Researcher: The target is a DUF91 domain-containing protein from Dyadobacter: MSENCNPFDEAKFEICQEYADRRSIVSVKDERAKSEYIIDNTKRNLIVKLRVDNCLIKGSDKRKCDFLILDCSDKIAYFIELKGGDLGGATDQIISTVHMLAPRLKNFQFCCRIIQTQTNRTTQPKYIDKINSFLKEKHKINSQFKAANLIRIKSRQYTESI

The starting design is an 80-residue minibinder: MSKEEALMRVQLIFQELLDHFMDNGATEKDLDFFTDHLIQYLKEGSPIVKQQLVDLFKKFGISEKKARKILKEMADFYNQ

Predicted structure:
């Protein structure tokens, strides 16, 4: 069996790991159930769910996202911000979290997901593709950053399959 | 901050701006204009292109002060 890839192994972080198993449905949701991010784990990868806010990173003065999901099989770290409509801070919360936690996640590729429950539409792919192509020309490096997506949902749930 | 983190910030700010413009009634023509001029501005730093972007931001409810702050921030990250 794959081993738990959680690098946050100090005793103070033990409570931050909600689970580590191969469950078929990985769910991350706002405590008020306003929004939910779901990974449909069709590969049955070993998934570790960690609470970042008020756990891995403490202090009301520190910008941090809500959860970190580790795919131990494919070595992908998902930084998850569940946001109830505040457009201004989510980018900073994700970036600050990545900056603080990346030293422990050197062998991971990063995915960043900002989930909002506003009635806004999905961002048009052609414009995202155009800017990403332009930025990729600036740097030709094997980046840890696999994807950074702002995901807007008309329902309270977003699902992606792995 | 690594170059990858800086470029990720540009990506996410761009997505937030696109969503803002669409929420406030921007047409496909407006989004084409924004994307093309932002790329040109990041590449070349033209004051004329910068002002055209500021005018677009103002059209969709972003104050001139905030527009200039956002554009400076994106350019700073891009040029890291």
């Amino acid at each position: 069996m794959s081993e738990n890839c959680n690098p946050f192994d100090e005793a103070k972080f033990e409570i931050c790991q909600e689970y580590a198993d191969r469950r078929s449905i990985v769910s991350v949701k706002d405590e008020r159930a306003k929004s939910e991010y779901i990974i449909d784990n069709t590969k049955r990868n070993l998934i570790v769910k960690l609470r970042v806010d008020n756990c891995l990173i403490k202090g009301s003065d520190k910008r941090k996202c809500d959860f970190l999901i580790l795919d131990c099989s494919d070595k992908i770290a998902y930084f998850i911000e569940l946001k109830g409509g505040d457009l201004g801070g989510a980018t900073d919360q994700i970036i600050s979290t990545v900056h603080m936690l990346a030293p422990r996640l050197k062998n991971f590729q990063f995915c960043c997901r900002i989930i909002q429950t506003q009635t806004n539409r999905t961002t048009q792919p052609k414009y995202i593709d155009k800017i990403n192509s332009f930025l990729k020309e600036k740097h030709k490096i094997n980046s840890q950053f696999k994807a950074a997506n702002l995901i807007r949902i008309k329902s309270r749930q977003y699902t992606e399959s792995i | 901050m690594s170059k990858e983190e800086a470029l990720m910030r540009v990506q996410l700010i761009f997505q937030e701006l696109l969503d803002h413009f669409m929420d406030n009634g921007a047409t496909e023509k407006d989004l084409d204009f924004f994307t093309d001029h932002l790329i040109q501005y990041l590449k070349e730093g033209s004051p004329i292109v910068k002002q055209q972007l500021v005018d677009l931001f103002k059209k969709f409810g972003i104050s001139e002060k905030k527009a200039r702050k956002i554009l400076k921030e994106m350019a700073d990250f891009y040029n890291q």

Where do they meet?

Modeller: Binder helix 1 lies across the target's T91, I95, I128, L135 and L150, while helix 2 rests against Y127, K130 and F134. Residues we number above 80 belong to the target, the rest to the binder. All structures and binding effects here are computed estimates, not measurements. Each mutant is compared with the parent, the best design so far.

Researcher: What does R9V+E28Q do? R9 forms a salt bridge with the target's D92 and touches I95. E28 pairs with K126 and makes a backbone hydrogen bond to Y127.

Modeller: Predicted binding is about the same, so the parent stays. Both salt bridges go, but V9 keeps I95 and Q28 adds contacts with Y127. Those charge pairs may be dispensable, or the gains may offset their loss.

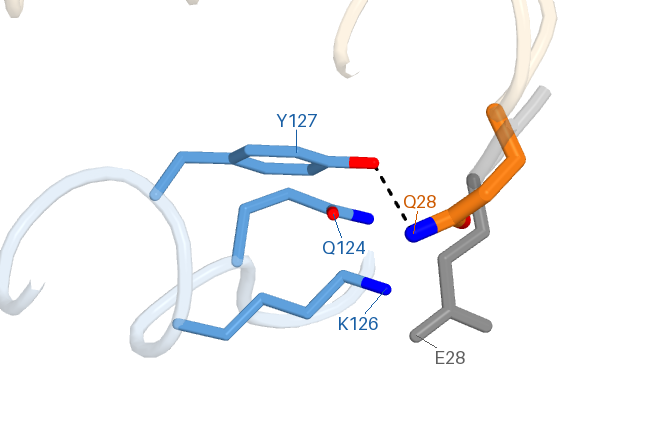
E28Q near the target's Q124, K126 and Y127, with the old side chain gray, the new orange and target residues blue. These views use one predicted model apiece and draw its polar contacts as dashes; the text follows the consensus of the predictions, so the two can differ.

Researcher: And Q11K? In helix 1, Q11 hydrogen-bonds to the target's N132 and touches L135.

Modeller: It is predicted to bind more weakly and is dropped. The mutant has no reliable placement on the target, so contacts cannot tell us why.

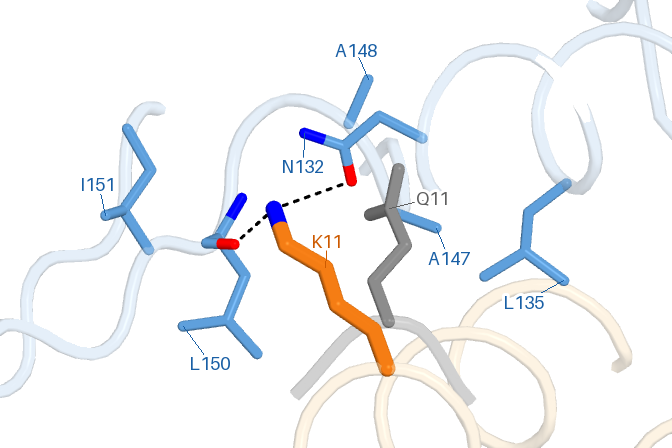
Q11K beside the target's N132, L135, A147 and L150.

Researcher: What about T35F, in helix 2? The threonine sits against the target's Y127 and K130.

Modeller: Predicted binding hardly moves, and the parent stands. F35 touches K130 and I131, but neighbouring I39 loses both, and D36 loses its salt bridge to K130. The ring seems merely to trade contacts.

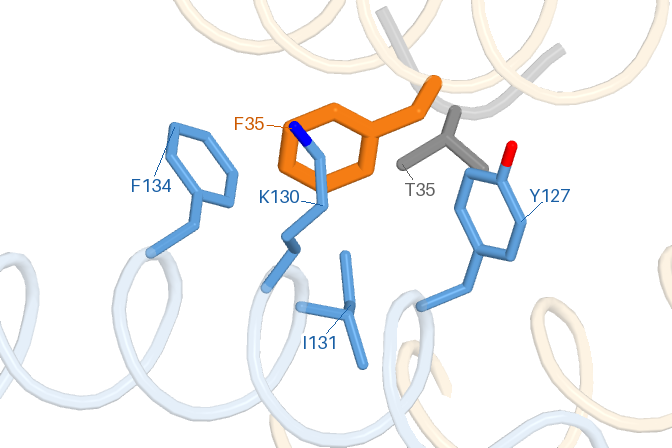
T35F with the target's Y127, K130, I131 and F134.

Researcher: Q15, in helix 1, touches the target's I128 and L150 and hydrogen-bonds to the L150 backbone. How does Q15D fare?

Modeller: This mutant is predicted to bind more tightly and becomes the parent. D15 keeps only I128, while binder L12 gains L87 and F14 gains I128. A shorter side chain may let the helix settle better, and an acid could suit the nearby R152, though no salt bridge from D15 appears here.

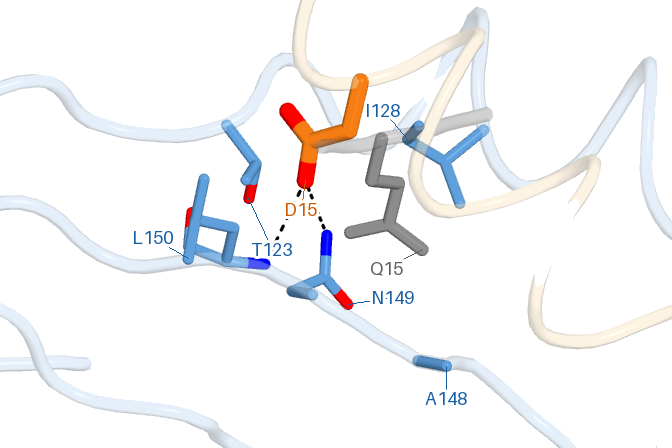
Q15D near the target's I128, A148 and L150.

Researcher: Does Y78W make a difference? That tyrosine, in helix 4, leans on the target's F134, L135 and K138.

Modeller: It is predicted to destabilize the complex, so Y78 stays. Tryptophan touches the same residues, while binder L18 loses I128. The larger ring may shift the binder without reaching anything new.

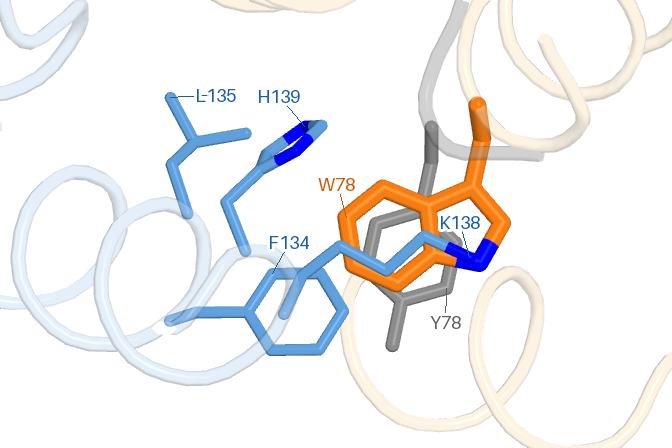
Y78W against the target's F134, L135 and K138.

Researcher: And I39F? In helix 2, I39 contacts the target's K130, I131 and F134.

Modeller: Weaker binding is predicted, and isoleucine is kept. F39 has the same partners, but helix 1 gains contacts with H99 and K138 while losing others with L135, N132 and L150. The added bulk perhaps tilts the binder.

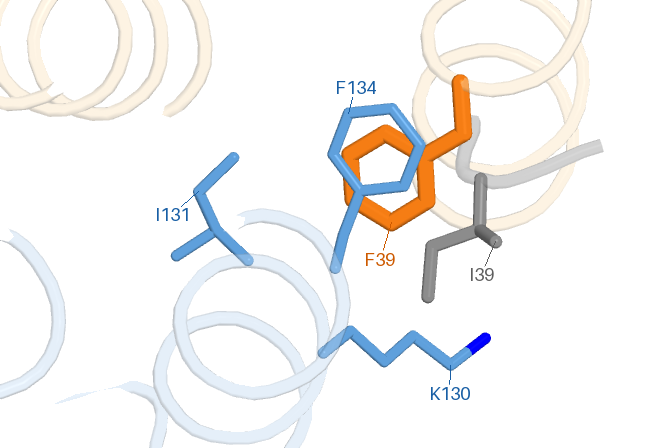
I39F beside the target's K130, I131 and F134.

Researcher: Take L7A+K65E. L7, early in helix 1, now touches the target's L135, and K65 has no lasting partner on the target.

Modeller: The complex is predicted to be about as stable as before, so neither change is adopted. A7 still reaches L135, and E65 stays off the interface. Position 7 may not need a large side chain.

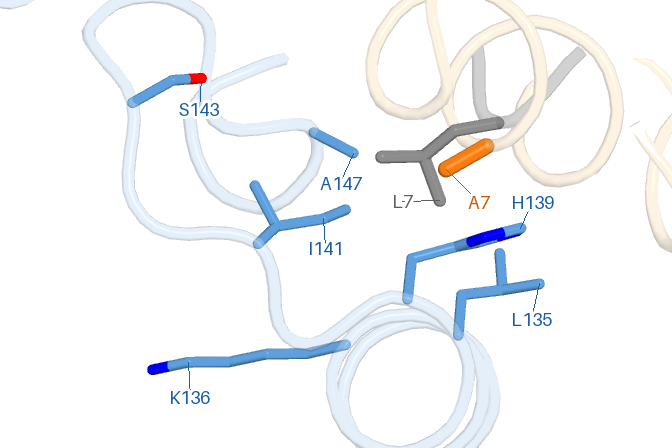
L7A near the target's L135, H139 and A147.

Researcher: What happens with Q11E? The glutamine still hydrogen-bonds to the target's N132.

Modeller: The mutant is predicted to bind more weakly and is set aside. E11 keeps that bond, so its contacts explain little. An acid may be unwelcome near the target's backbone carbonyls, or one helical turn from the binder's own D15.

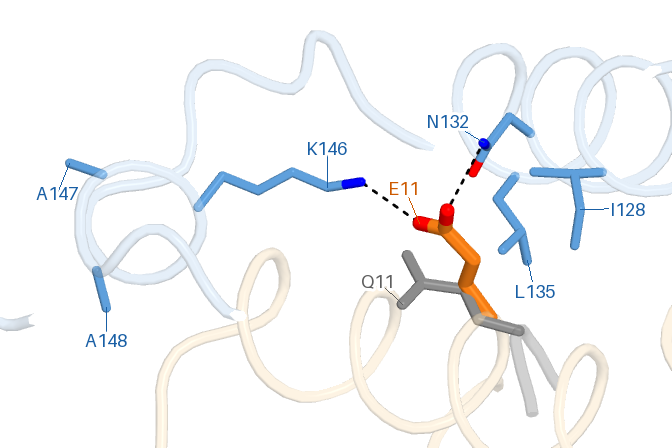
Q11E with the target's N132, L135 and A147.

Researcher: L12, in helix 1, nestles among the target's L87, T91 and L150. What does L12F do?

Modeller: That change is predicted to destabilize the complex, and L12 remains. The ring reaches I94 and I95 but leaves L87. Although it is hydrophobic, it probably fits this hollow less well than branched leucine.

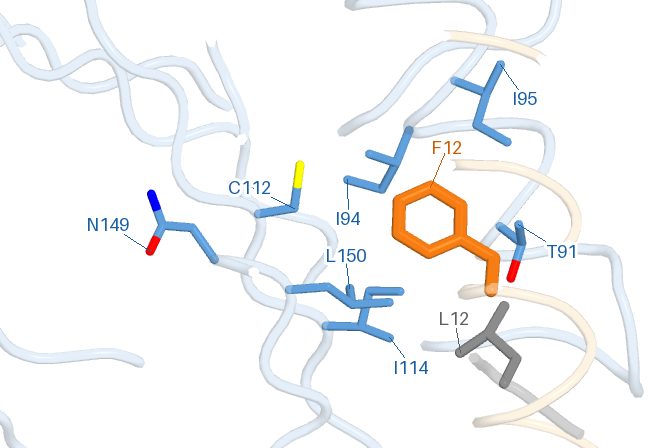
L12F among the target's T91, I94, I95 and L150.

Researcher: And D23R? Late in helix 1, D23 forms a salt bridge with the target's R121.

Modeller: Far weaker binding is predicted, so it is discarded. No dependable bound arrangement emerges. The likely cause is that an attractive charge pair becomes two arginines repelling each other.

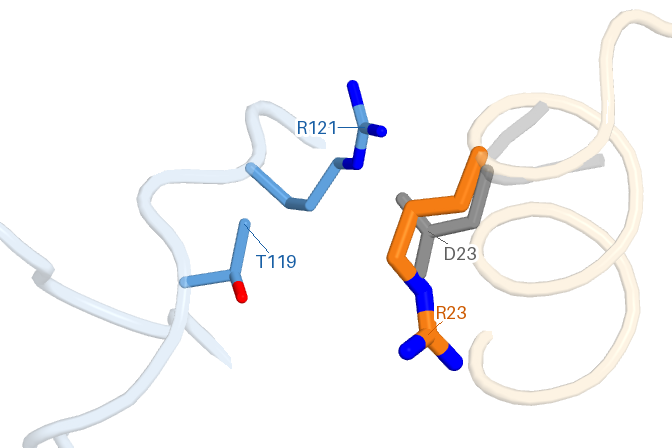
D23R, overlaid on the parent's pose, near the target's T119 and R121.

Researcher: How about L12Y, replacing the leucine that touches the target's L87, T91 and L150?

Modeller: It is predicted to bind more weakly, leaving the parent in place. Y12 lies against L87 and G88, giving up T91 and L150. Neither aromatic keeps all of leucine's partners, which suggests that shape matters here.

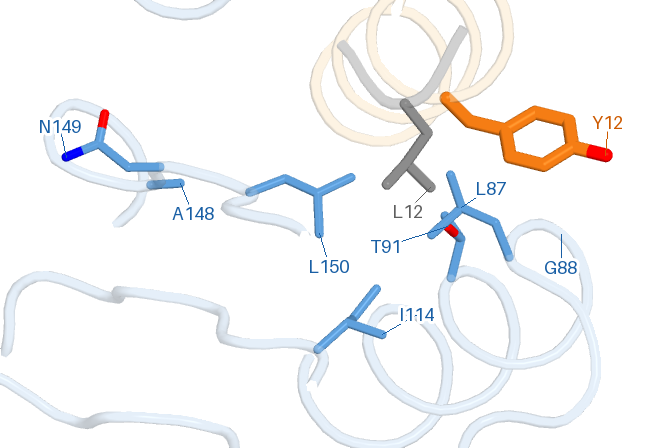
L12Y near the target's L87, G88, T91 and L150.

Researcher: What does Q11K do in the current parent, where Q11 hydrogen-bonds to the target's N132?

Modeller: Here it is predicted to bind far more tightly, and it becomes the parent. K11 retains the N132 bond, touches A147, and hydrogen-bonds to the backbone of A147 and L150. Lysine's ammonium group suits such carbonyl oxygens.

The earlier, unfavourable Q11K mutant differs only at position 15. Plausibly D15 balances the positive charge, or frees the L150 backbone that Q15 bonds to. A change's effect can depend on its neighbours.

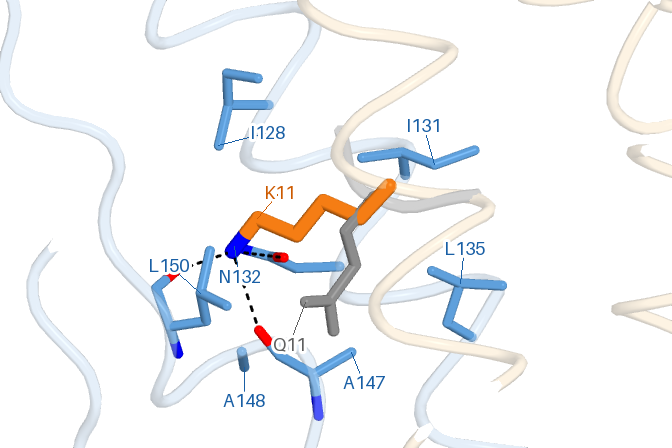
Q11K with the target's N132, A147 and L150.

Researcher: Consider L7P+K11L. L7 now touches the target's K138 and H139, while K11 bonds to N132, A147 and L150.

Modeller: The pair is predicted to destabilize the complex greatly, and both are dropped. P7 touches L135 and H139. L11 rests on I128 and N132, but its side chain cannot hydrogen-bond. Proline may also distort helix 1, so the blame cannot be divided.

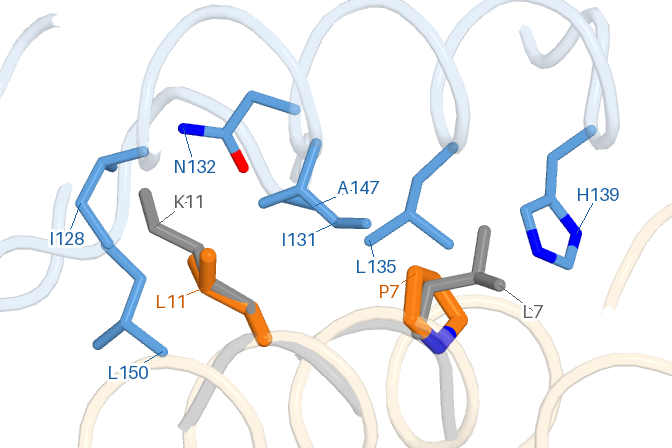
K11L and L7P near the target's I128, N132, L135 and H139.

Researcher: And L7S+D23E? L7 contacts the target's K138 and H139, and D23 pairs with R121.

Modeller: Together they are predicted to stabilize the complex, and both carry forward. S7 touches L135. E23 keeps the salt bridge and also lies against R121, which now pairs with binder D19 too. Glutamate's reach or serine's small size could help, but neither change is tested alone.

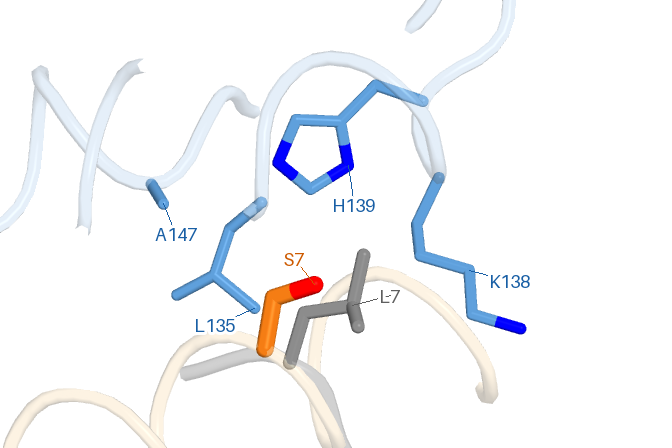
L7S near the target's L135, K138 and H139.

Researcher: What about D15E? In this parent, D15 touches the target's I128 and forms salt bridges with R152 and K154.

Modeller: The prediction is far weaker binding, so D15 stays. The mutant finds no trustworthy pose. Since the charge is unchanged, length is the likely problem: glutamate, like the original glutamine, is one carbon longer than aspartate.

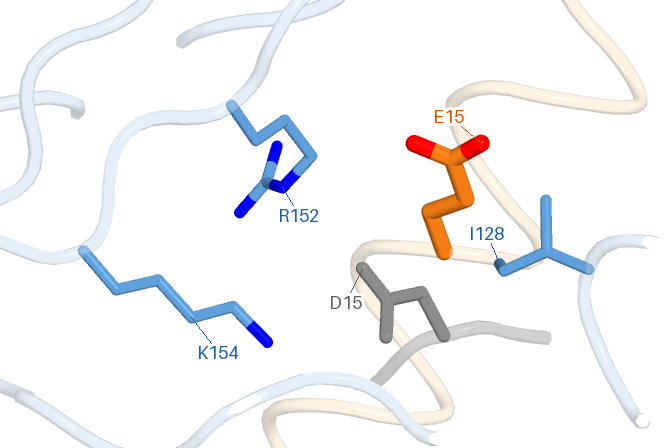
D15E beside the target's I128, R152 and K154.

Researcher: Which design is best overall?

Modeller: The one carrying L7S+Q11K+Q15D+D23E, which is predicted to bind far more tightly than the start, with a confidently modelled interface. Its sequence is: MSKEEASMRVKLIFDELLDHFMENGATEKDLDFFTDHLIQYLKEGSPIVKQQLVDLFKKFGISEKKARKILKEMADFYNQ

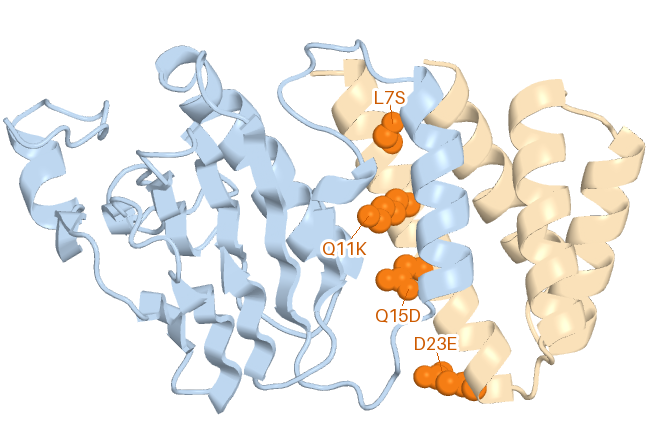
The final complex, with the target pale blue, the binder pale orange and the changed side chains as orange spheres.

Researcher: So what does this target want from a binder?

Modeller: The predictions favor lysine at binder position 11, bonding to the target's N132 and the backbone of A147 and L150, provided aspartate sits at 15, facing R152 and K154. They favor an acid at 23 for R121, with D19 alongside. Leucine suits position 12, I39 and Y78 cover the target's F134, and position 7 can be small.

They disfavor larger aromatics at 12, 39 and 78, glutamate at 11 or 15, arginine at 23, and proline at 7 combined with leucine at 11.